Designing a minibinder against Ferredoxin-3

The starting design is a helical minibinder of 91 residues that lays its first two helices against Ferredoxin-3 from Desulfitobacteriaceae.

Target: MIDCRTFGGFSWTPLYVETIDKDKCFGCGRCVKLCVQKCLGLESFEDDEGTERHVAVIVSKDQCIGCQSCGSVCVRKAHTFKAKSA

Starting design: SDEDEVEDLIIDVFKLLAKMFAEFHKEFGDDPEVMAEAHQAMQEHNKKLQELLEKLNGKDLDEVRKKVEDTREEATKMMKKIRAKYREKLR

Folding the sequences together gives this model.
């Protein structure tokens, strides 16, 4: 992992959306609504009990700029983030 | 409902901050110092917003609405100050 630090002591490594845990996601759509890069969307699926559920899915990782706000808005903590591979 | 309305206000502030961060990325994306400061400022305010989302179940929606607007004002002012600072350095 490359250590990206400013000379003034600020350290930031962009972390890009990697996965969304379908077991944690309730399909509220908050992360989809806020993602200005349009990296996320909603998808429907049927759970083990036959109930229709919605889940956030990653539709375009290439547009992600590493803001991580989708994780901050998620009260279910469903998102993982990863540094760009070298 | 009133809870849904306040939730939408909170999400709108998250989106505003994400938009401002995207603007920083477009203008300054090759500068780690700028991006670190902008991200730090956004994360500080995102933390406040997440706490307000949790308070929606606490039932004091008028207080939450007020704090959401305060957070919007504070975050916008901070992000604009950071952008002006680094635009001046580029001159």
């Amino acid at each position: 992992m490359i250590d990206c630090r400013t000379f003034g002591g600020f350290s930031w490594t962009p972390l890009y959306v990697e996965t969304i845990d379908k077991d944690k996601c309730f399909g509220c759509g908050r992360c989809v609504k806020l993602c200005v890069q349009k990296c996320l969307g909603l998808e429907s699926f049927e759970d083990d009990e036959g109930t229709e559920r919605h889940v956030a899915v990653i539709v375009s990782k290439d547009q992600c700029i590493g803001c991580q706000s989708c994780g901050s808005v998620c009260v279910r903590k469903a998102h993982t983030f990863k540094a760009k591979s070298a | 409902s009133d809870e849904d309305e306040v939730e939408d206000l909170i999400i709108d502030v998250f989106k505003l901050l994400a938009k401002m961060f995207a603007e920083f990325h477009k203008e300054f994306g090759d500068d780690p110092e700028v991006m670190a400061e902008a991200h730090q400022a956004m994360q500080e305010h995102n933390k406040k917003l997440q706490e307000l989302l949790e308070k929606l179940n606490g039932k004091d929606l008028d207080e939450v609405r007020k704090k959401v607007e305060d957070t919007r004002e504070e975050a916008t002012k901070m992000m604009k100050k950071i952008r002006a600072k680094y635009r001046e350095k580029l001159r």

Along helix 1, acidic side chains pair with the target's R30 and K33, while other residues cover its L34, V36, I65 and V73. Helix 2 runs past the target's W12, C67, S69 and S72, mixing packing with hydrogen bonds. All structures and outcomes here are computed, and none has been tested experimentally. Each step edits the parent, meaning the best design so far.

1. Binder I11 rests on the target's R30 and K33, M42 on its C67, and Q50 hydrogen-bonds to its S72 backbone. Does I11V/M42L/Q50S hurt predicted binding? No, it helps, and this design becomes the parent. All three replacements keep their contacts, and binder L53 now packs on target V75, though binder Q43 loses a hydrogen bond to target S72. More compact side chains may let the helices settle better, but no edit can be credited alone.

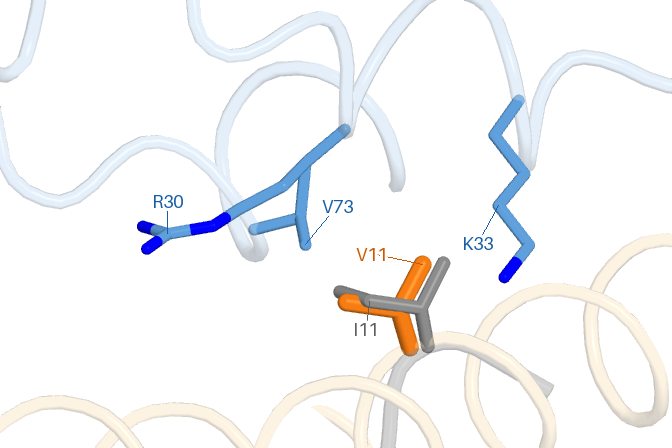
I11V beside target R30, K33 and V73, with the old side chain gray, the new one orange and target residues blue. Only one of the repeated predictions is pictured each time, with dashes for its possible hydrogen bonds; the text counts only contacts that most of the models share.

2. Binder F21 lies against the target's W12, I65 and C67, L53 against its V73 and V75, and E54 forms a salt bridge with its K77. Would F21I/L53Y/E54N give a better binder? No, a far worse one is predicted. Y53 adds a hydrogen bond to target R30, but I21 only grazes its patch, the salt bridge disappears, and binder H39 loses its hydrogen bonds to target W12 and C67. Isoleucine probably cannot fill the space the ring occupied.

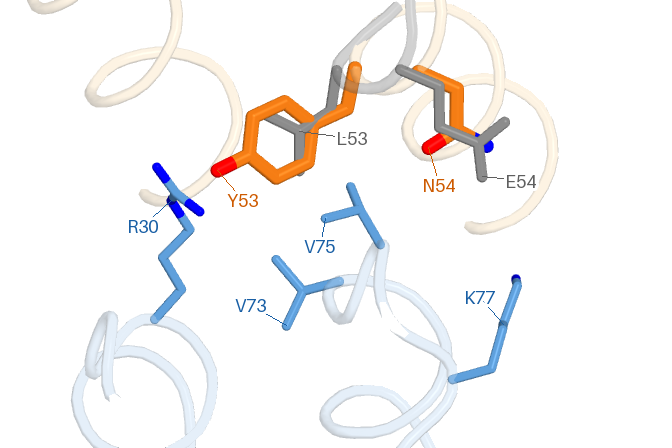
L53Y and E54N with target R30, V73, V75 and K77.

3. Binder K15 spans the target's L34 and V36, A22 skims its V36, Q37 and I65, and E54 pairs with its K77. Is K15L/A22G/E54D expected to improve, impair or maintain binding? It likely impairs it. L15 reaches only target L34, and the shorter D54 loses the salt bridge. Reduced reach may explain the decline, and glycine may also loosen helix 1.

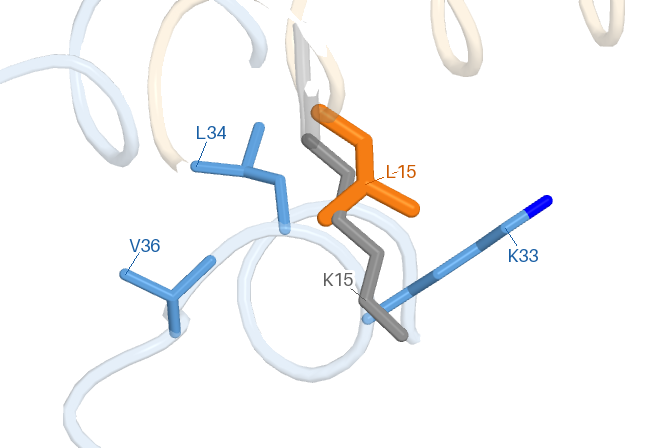
K15L with target K33, L34 and V36.

4. Binder F21 covers the target's W12, I65 and C67, Q43 brushes its C67 and Q68, and N46 hydrogen-bonds to its S69 and leans on S72. Is the design predicted to bind worse than the parent after F21I/Q43M/N46H? Yes, far worse. H46 bonds to both target serines, but M43 makes little contact, I21 again falls short, and binder H39 again loses its bond to the target's C67 backbone. F21I is the common suspect with step 2, though neither step isolates it.

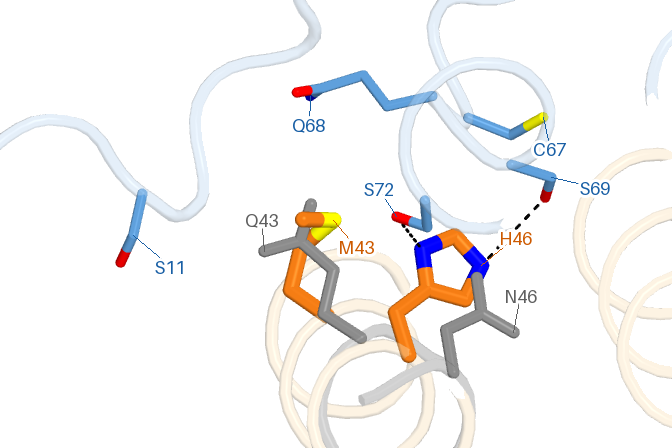
N46H and Q43M with target S11, C67, Q68, S69 and S72.

5. Binder M35 sits on the target's W12, and N46 engages its S69 and S72. Would M35N/N46E count as affinity maturation? No, modelled affinity erodes. N35 still touches the tryptophan and E46 bonds to both serines, but helix 1 loses some packing on target R30 and V36. A polar amide may suit the aromatic surface poorly, and a partly buried charge may cost more than its hydrogen bonds repay.

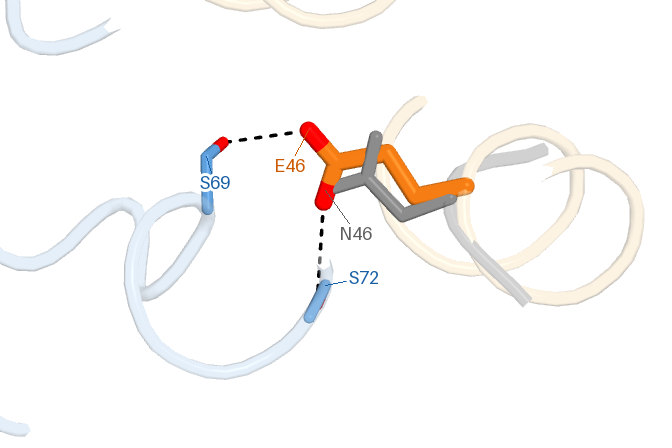
N46E with target S69 and S72.

6. Binder E7 forms a salt bridge with the target's R30, while M35 and L42 lie on its W12 and C67. Does E7S/M35L/L42M strengthen or weaken the predicted complex? It does neither, so the parent stays. S7 hydrogen-bonds to target R30, and L35 and M42 keep the same partners. Leucine and methionine look interchangeable at these hydrophobic spots, and the salt bridge seems replaceable.

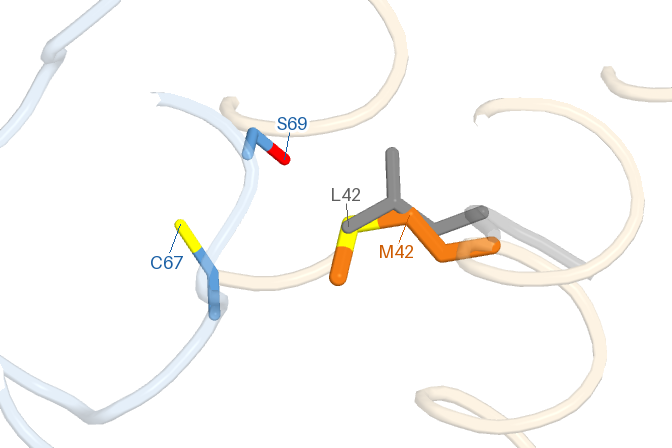
L42M with target C67 and S69.

7. Binder E7 both packs against and pairs with the target's R30, whereas R83, in helix 3, has no lasting target contact. Does E7D/R83L hurt predicted binding? No, it helps, and both edits carry forward into the new parent. D7 keeps the salt bridge, and binder A18 and K19 come to rest on target V36. L83 stays off the target, so any contribution is presumably indirect, perhaps through a steadier fold.

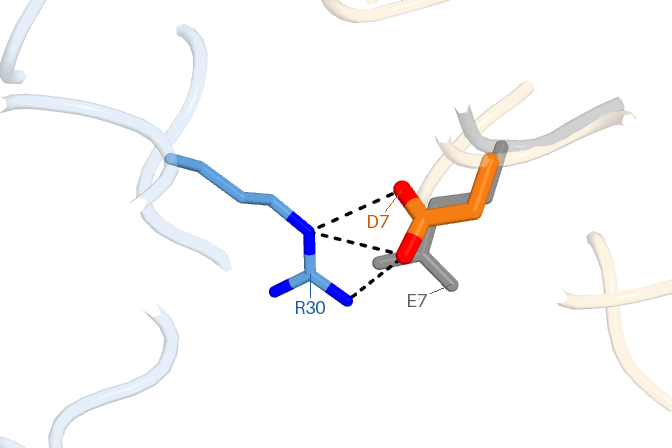
E7D with target R30.

8. Binder F21 contacts the target's W12, I65 and C67, M35 its W12, and L53 its V73 and V75. Would F21W/M35W/L53Y give a better binder? No, the prediction is worse. W21 bonds to the target's I65 backbone but leaves W12, W35 spreads onto its P14, Y16 and G66, and Y53 reaches its R30. Meanwhile binder A36 and H39 lose packing on target W12 and C67, respectively. So much added bulk may push helix 2 out of position.

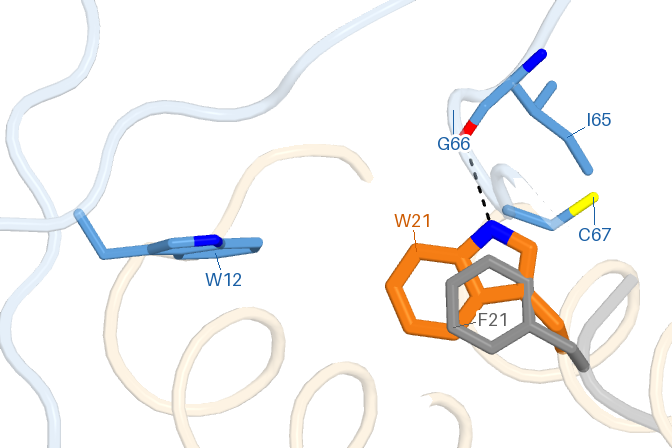
F21W with target W12, I65, G66 and C67.

9. Binder A18 touches the target's V36, and N57 lies in a loop with no regular target contact. Should A18V/N57E improve, impair or maintain modelled binding? It likely maintains it, and the parent stands. V18 extends to target C67 and E57 stays clear, while binder A36 slips off target W12. There seems to be room for valine, with little to gain from it.

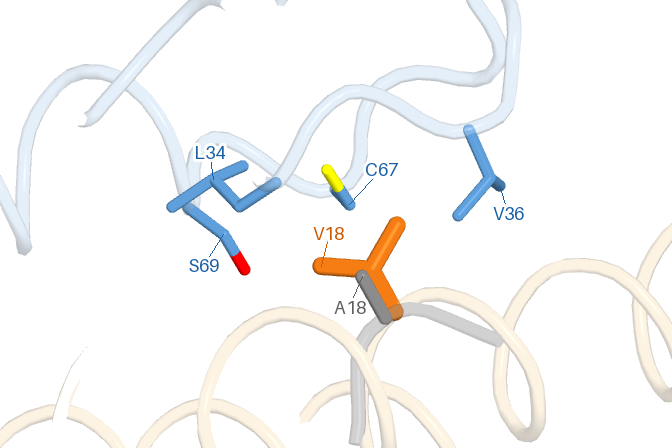
A18V with target L34, V36, C67 and S69.

10. Binder F21 occupies the target's W12, I65 and C67 patch, and P32 grazes its F10 and W12. Is predicted binding worse than the parent's after F21W/P32G? No, it is about the same. W21 keeps the whole patch, adds target G66 and hydrogen-bonds to the target's I65 backbone, while G32 hardly touches anything. Tryptophan can evidently fit here, which shifts suspicion in step 8 toward M35W, L53Y or their combination with it.

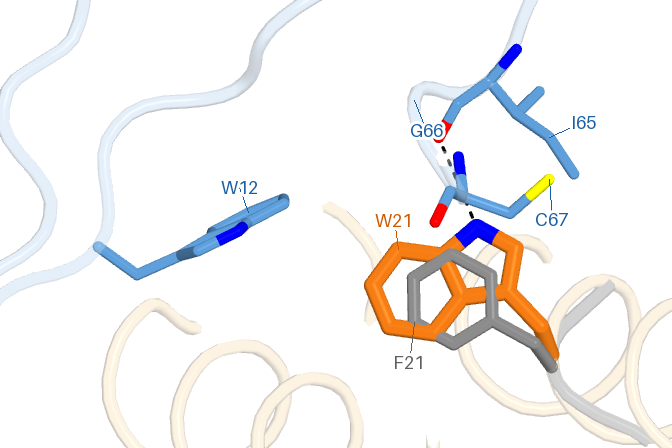
F21W with target W12, I65, G66 and C67.

11. Binder K19 leans on the target's V36, and S50 hydrogen-bonds to its S72 backbone. Would K19R/S50K mature affinity? No, computed affinity stays flat. R19 mostly withdraws from the valine, and K50 bonds to the target's C74 backbone instead. One backbone partner may simply be as good as another here.

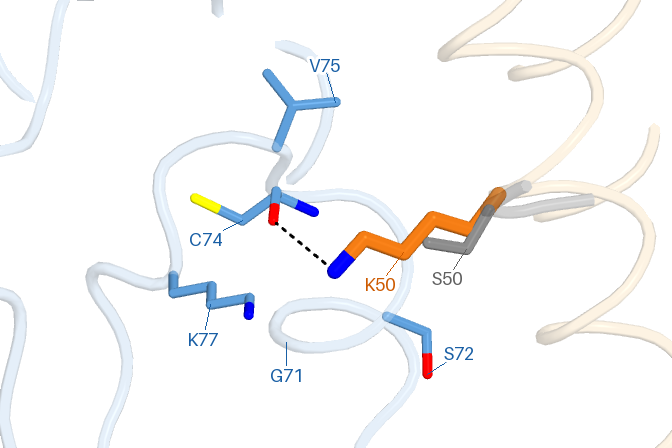
S50K with target G71, S72, C74, V75 and K77.

12. Binder P32 lightly meets the target's F10 and W12, and L53 covers its V73 and V75. Does P32G/L53V strengthen or weaken the modelled complex? Neither, by any clear margin. G32 leaves the interface, and V53 keeps target V75 while trading V73 for R30. A smaller aliphatic side chain apparently suffices at this edge.

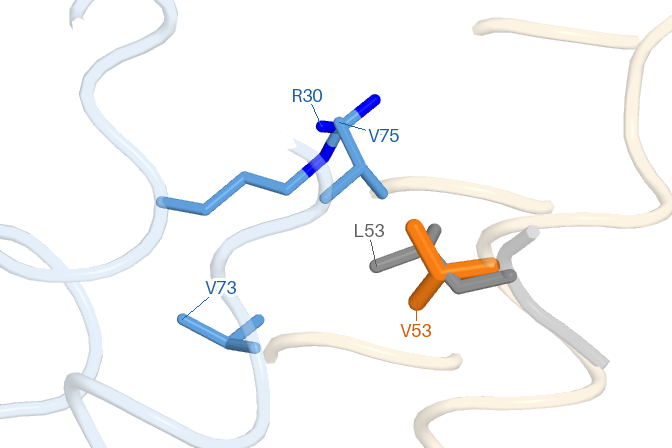
L53V with target R30, V73 and V75.

13. Binder F21 nestles against the target's W12, I65 and C67, P32 skims its F10 and W12, and E51 has no stable partner on it. Does F21W/P32G/E51K hurt predicted binding? No, it is essentially neutral. W21 repeats its contacts from step 10, and K51 stays off the target. The charge reversal is the only difference from that step, so the charge here seems to matter little.

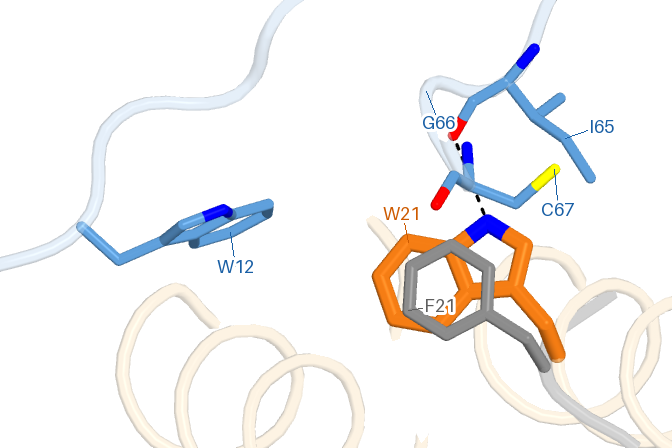
F21W with target W12, I65, G66 and C67.

14. Binder A22 only brushes the target's V36, Q37 and I65, while L53 rests on its V73 and V75. Would A22L/L53I give a better binder? No, an equivalent one is predicted. L22 packs against target V36 and I65, and I53 adds target R30, but binder K15 loses target V36. The new packing may partly replace what was already there.

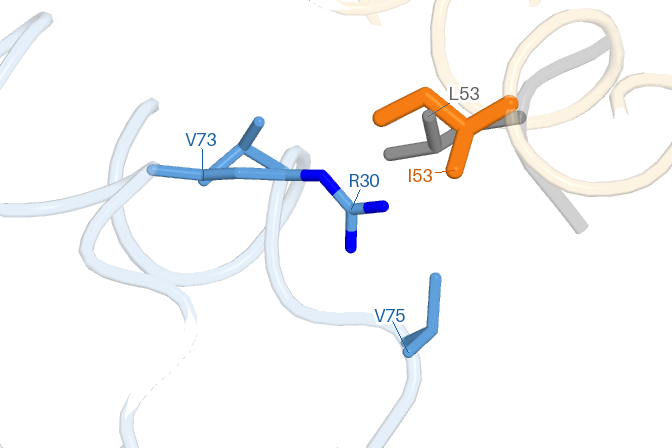
L53I with target R30, V73 and V75.

15. Binder A18 sits on the target's V36, while the binder's loop residues D30 and N57 make no persistent target contact. Is A18V/D30G/N57E expected to improve, impair or maintain binding? It likely maintains it. V18 again reaches target C67, and both loop positions remain free. Set beside step 9, this suggests that D30G has little effect.

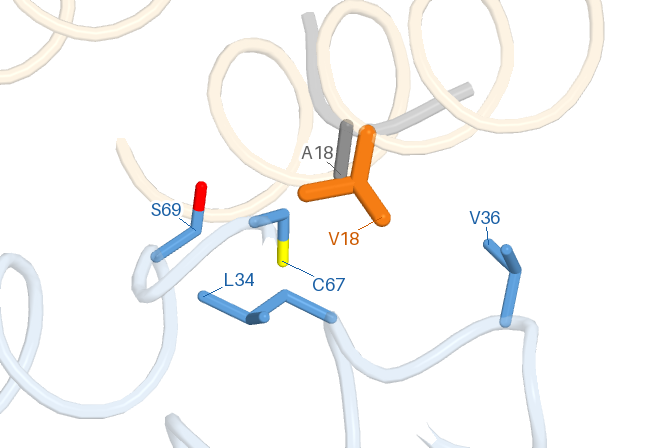
A18V with target L34, V36, C67 and S69.

16. Binder D7 pairs with the target's R30, and binder A36 touches its W12. Does D7E/A36G leave a worse predicted binder than the parent? No, it binds about the same in the model. E7 keeps the salt bridge, and although G36 loosens from the tryptophan, binder E37 and Q40 meet target F10. Either acid seems to serve, hinting that R83L contributed in step 7, though A36G clouds the comparison.

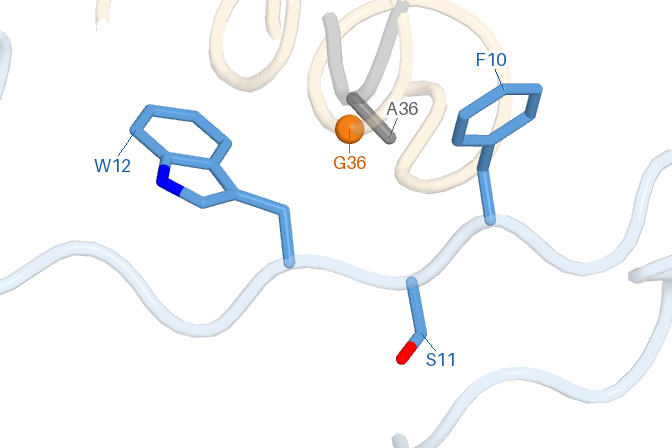
A36G with target F10, S11 and W12.

The best design comes from step 7 and carries E7D/I11V/M42L/Q50S/R83L. It is predicted to bind far better than the start, with a confidently modelled interface.

Final design: SDEDEVDDLIVDVFKLLAKMFAEFHKEFGDDPEVMAEAHQALQEHNKKLSELLEKLNGKDLDEVRKKVEDTREEATKMMKKILAKYREKLR

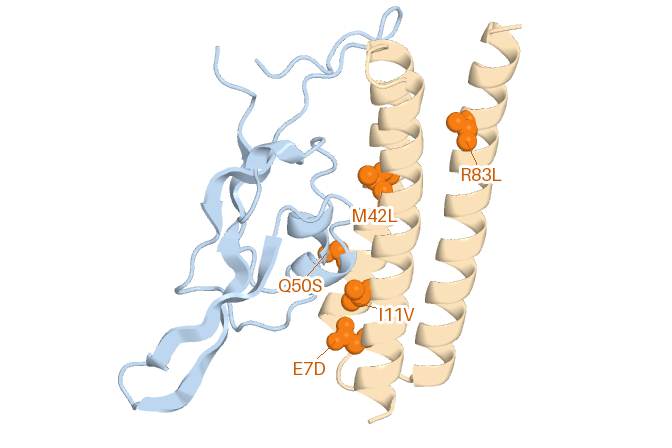
The final complex, with the target pale blue, the binder pale orange and side chains that differ from the start as orange spheres.

The predictions favor an aromatic ring at binder position 21, phenylalanine or tryptophan, over the target's W12, I65 and C67, with binder H39 nearby bonding to the C67 backbone. Around these, they favor moderate hydrophobic side chains: methionine or leucine at binder 35 and 42, alanine or valine at 18, and leucine, isoleucine or valine at 53. Binder V11, F14 and K15 cover the target's R30, K33, L34, V36 and V73, although F14, like H39, was never varied.

Among the binder's polar positions, the best design has acids at 7 and 12 facing target R30 and K33, a neutral asparagine at 46 by target S69, and a backbone hydrogen-bonding residue at 50. The predictions also favor keeping binder E54, long enough to reach target K77.

They argue against F21I, L53Y, asparagine or tryptophan at 35, histidine or glutamate at 46, and shortening K15 or E54, though each was tested only alongside other edits. Extra contacts alone often bring no predicted gain, so what this target appears to reward is a close fit of both helices at once.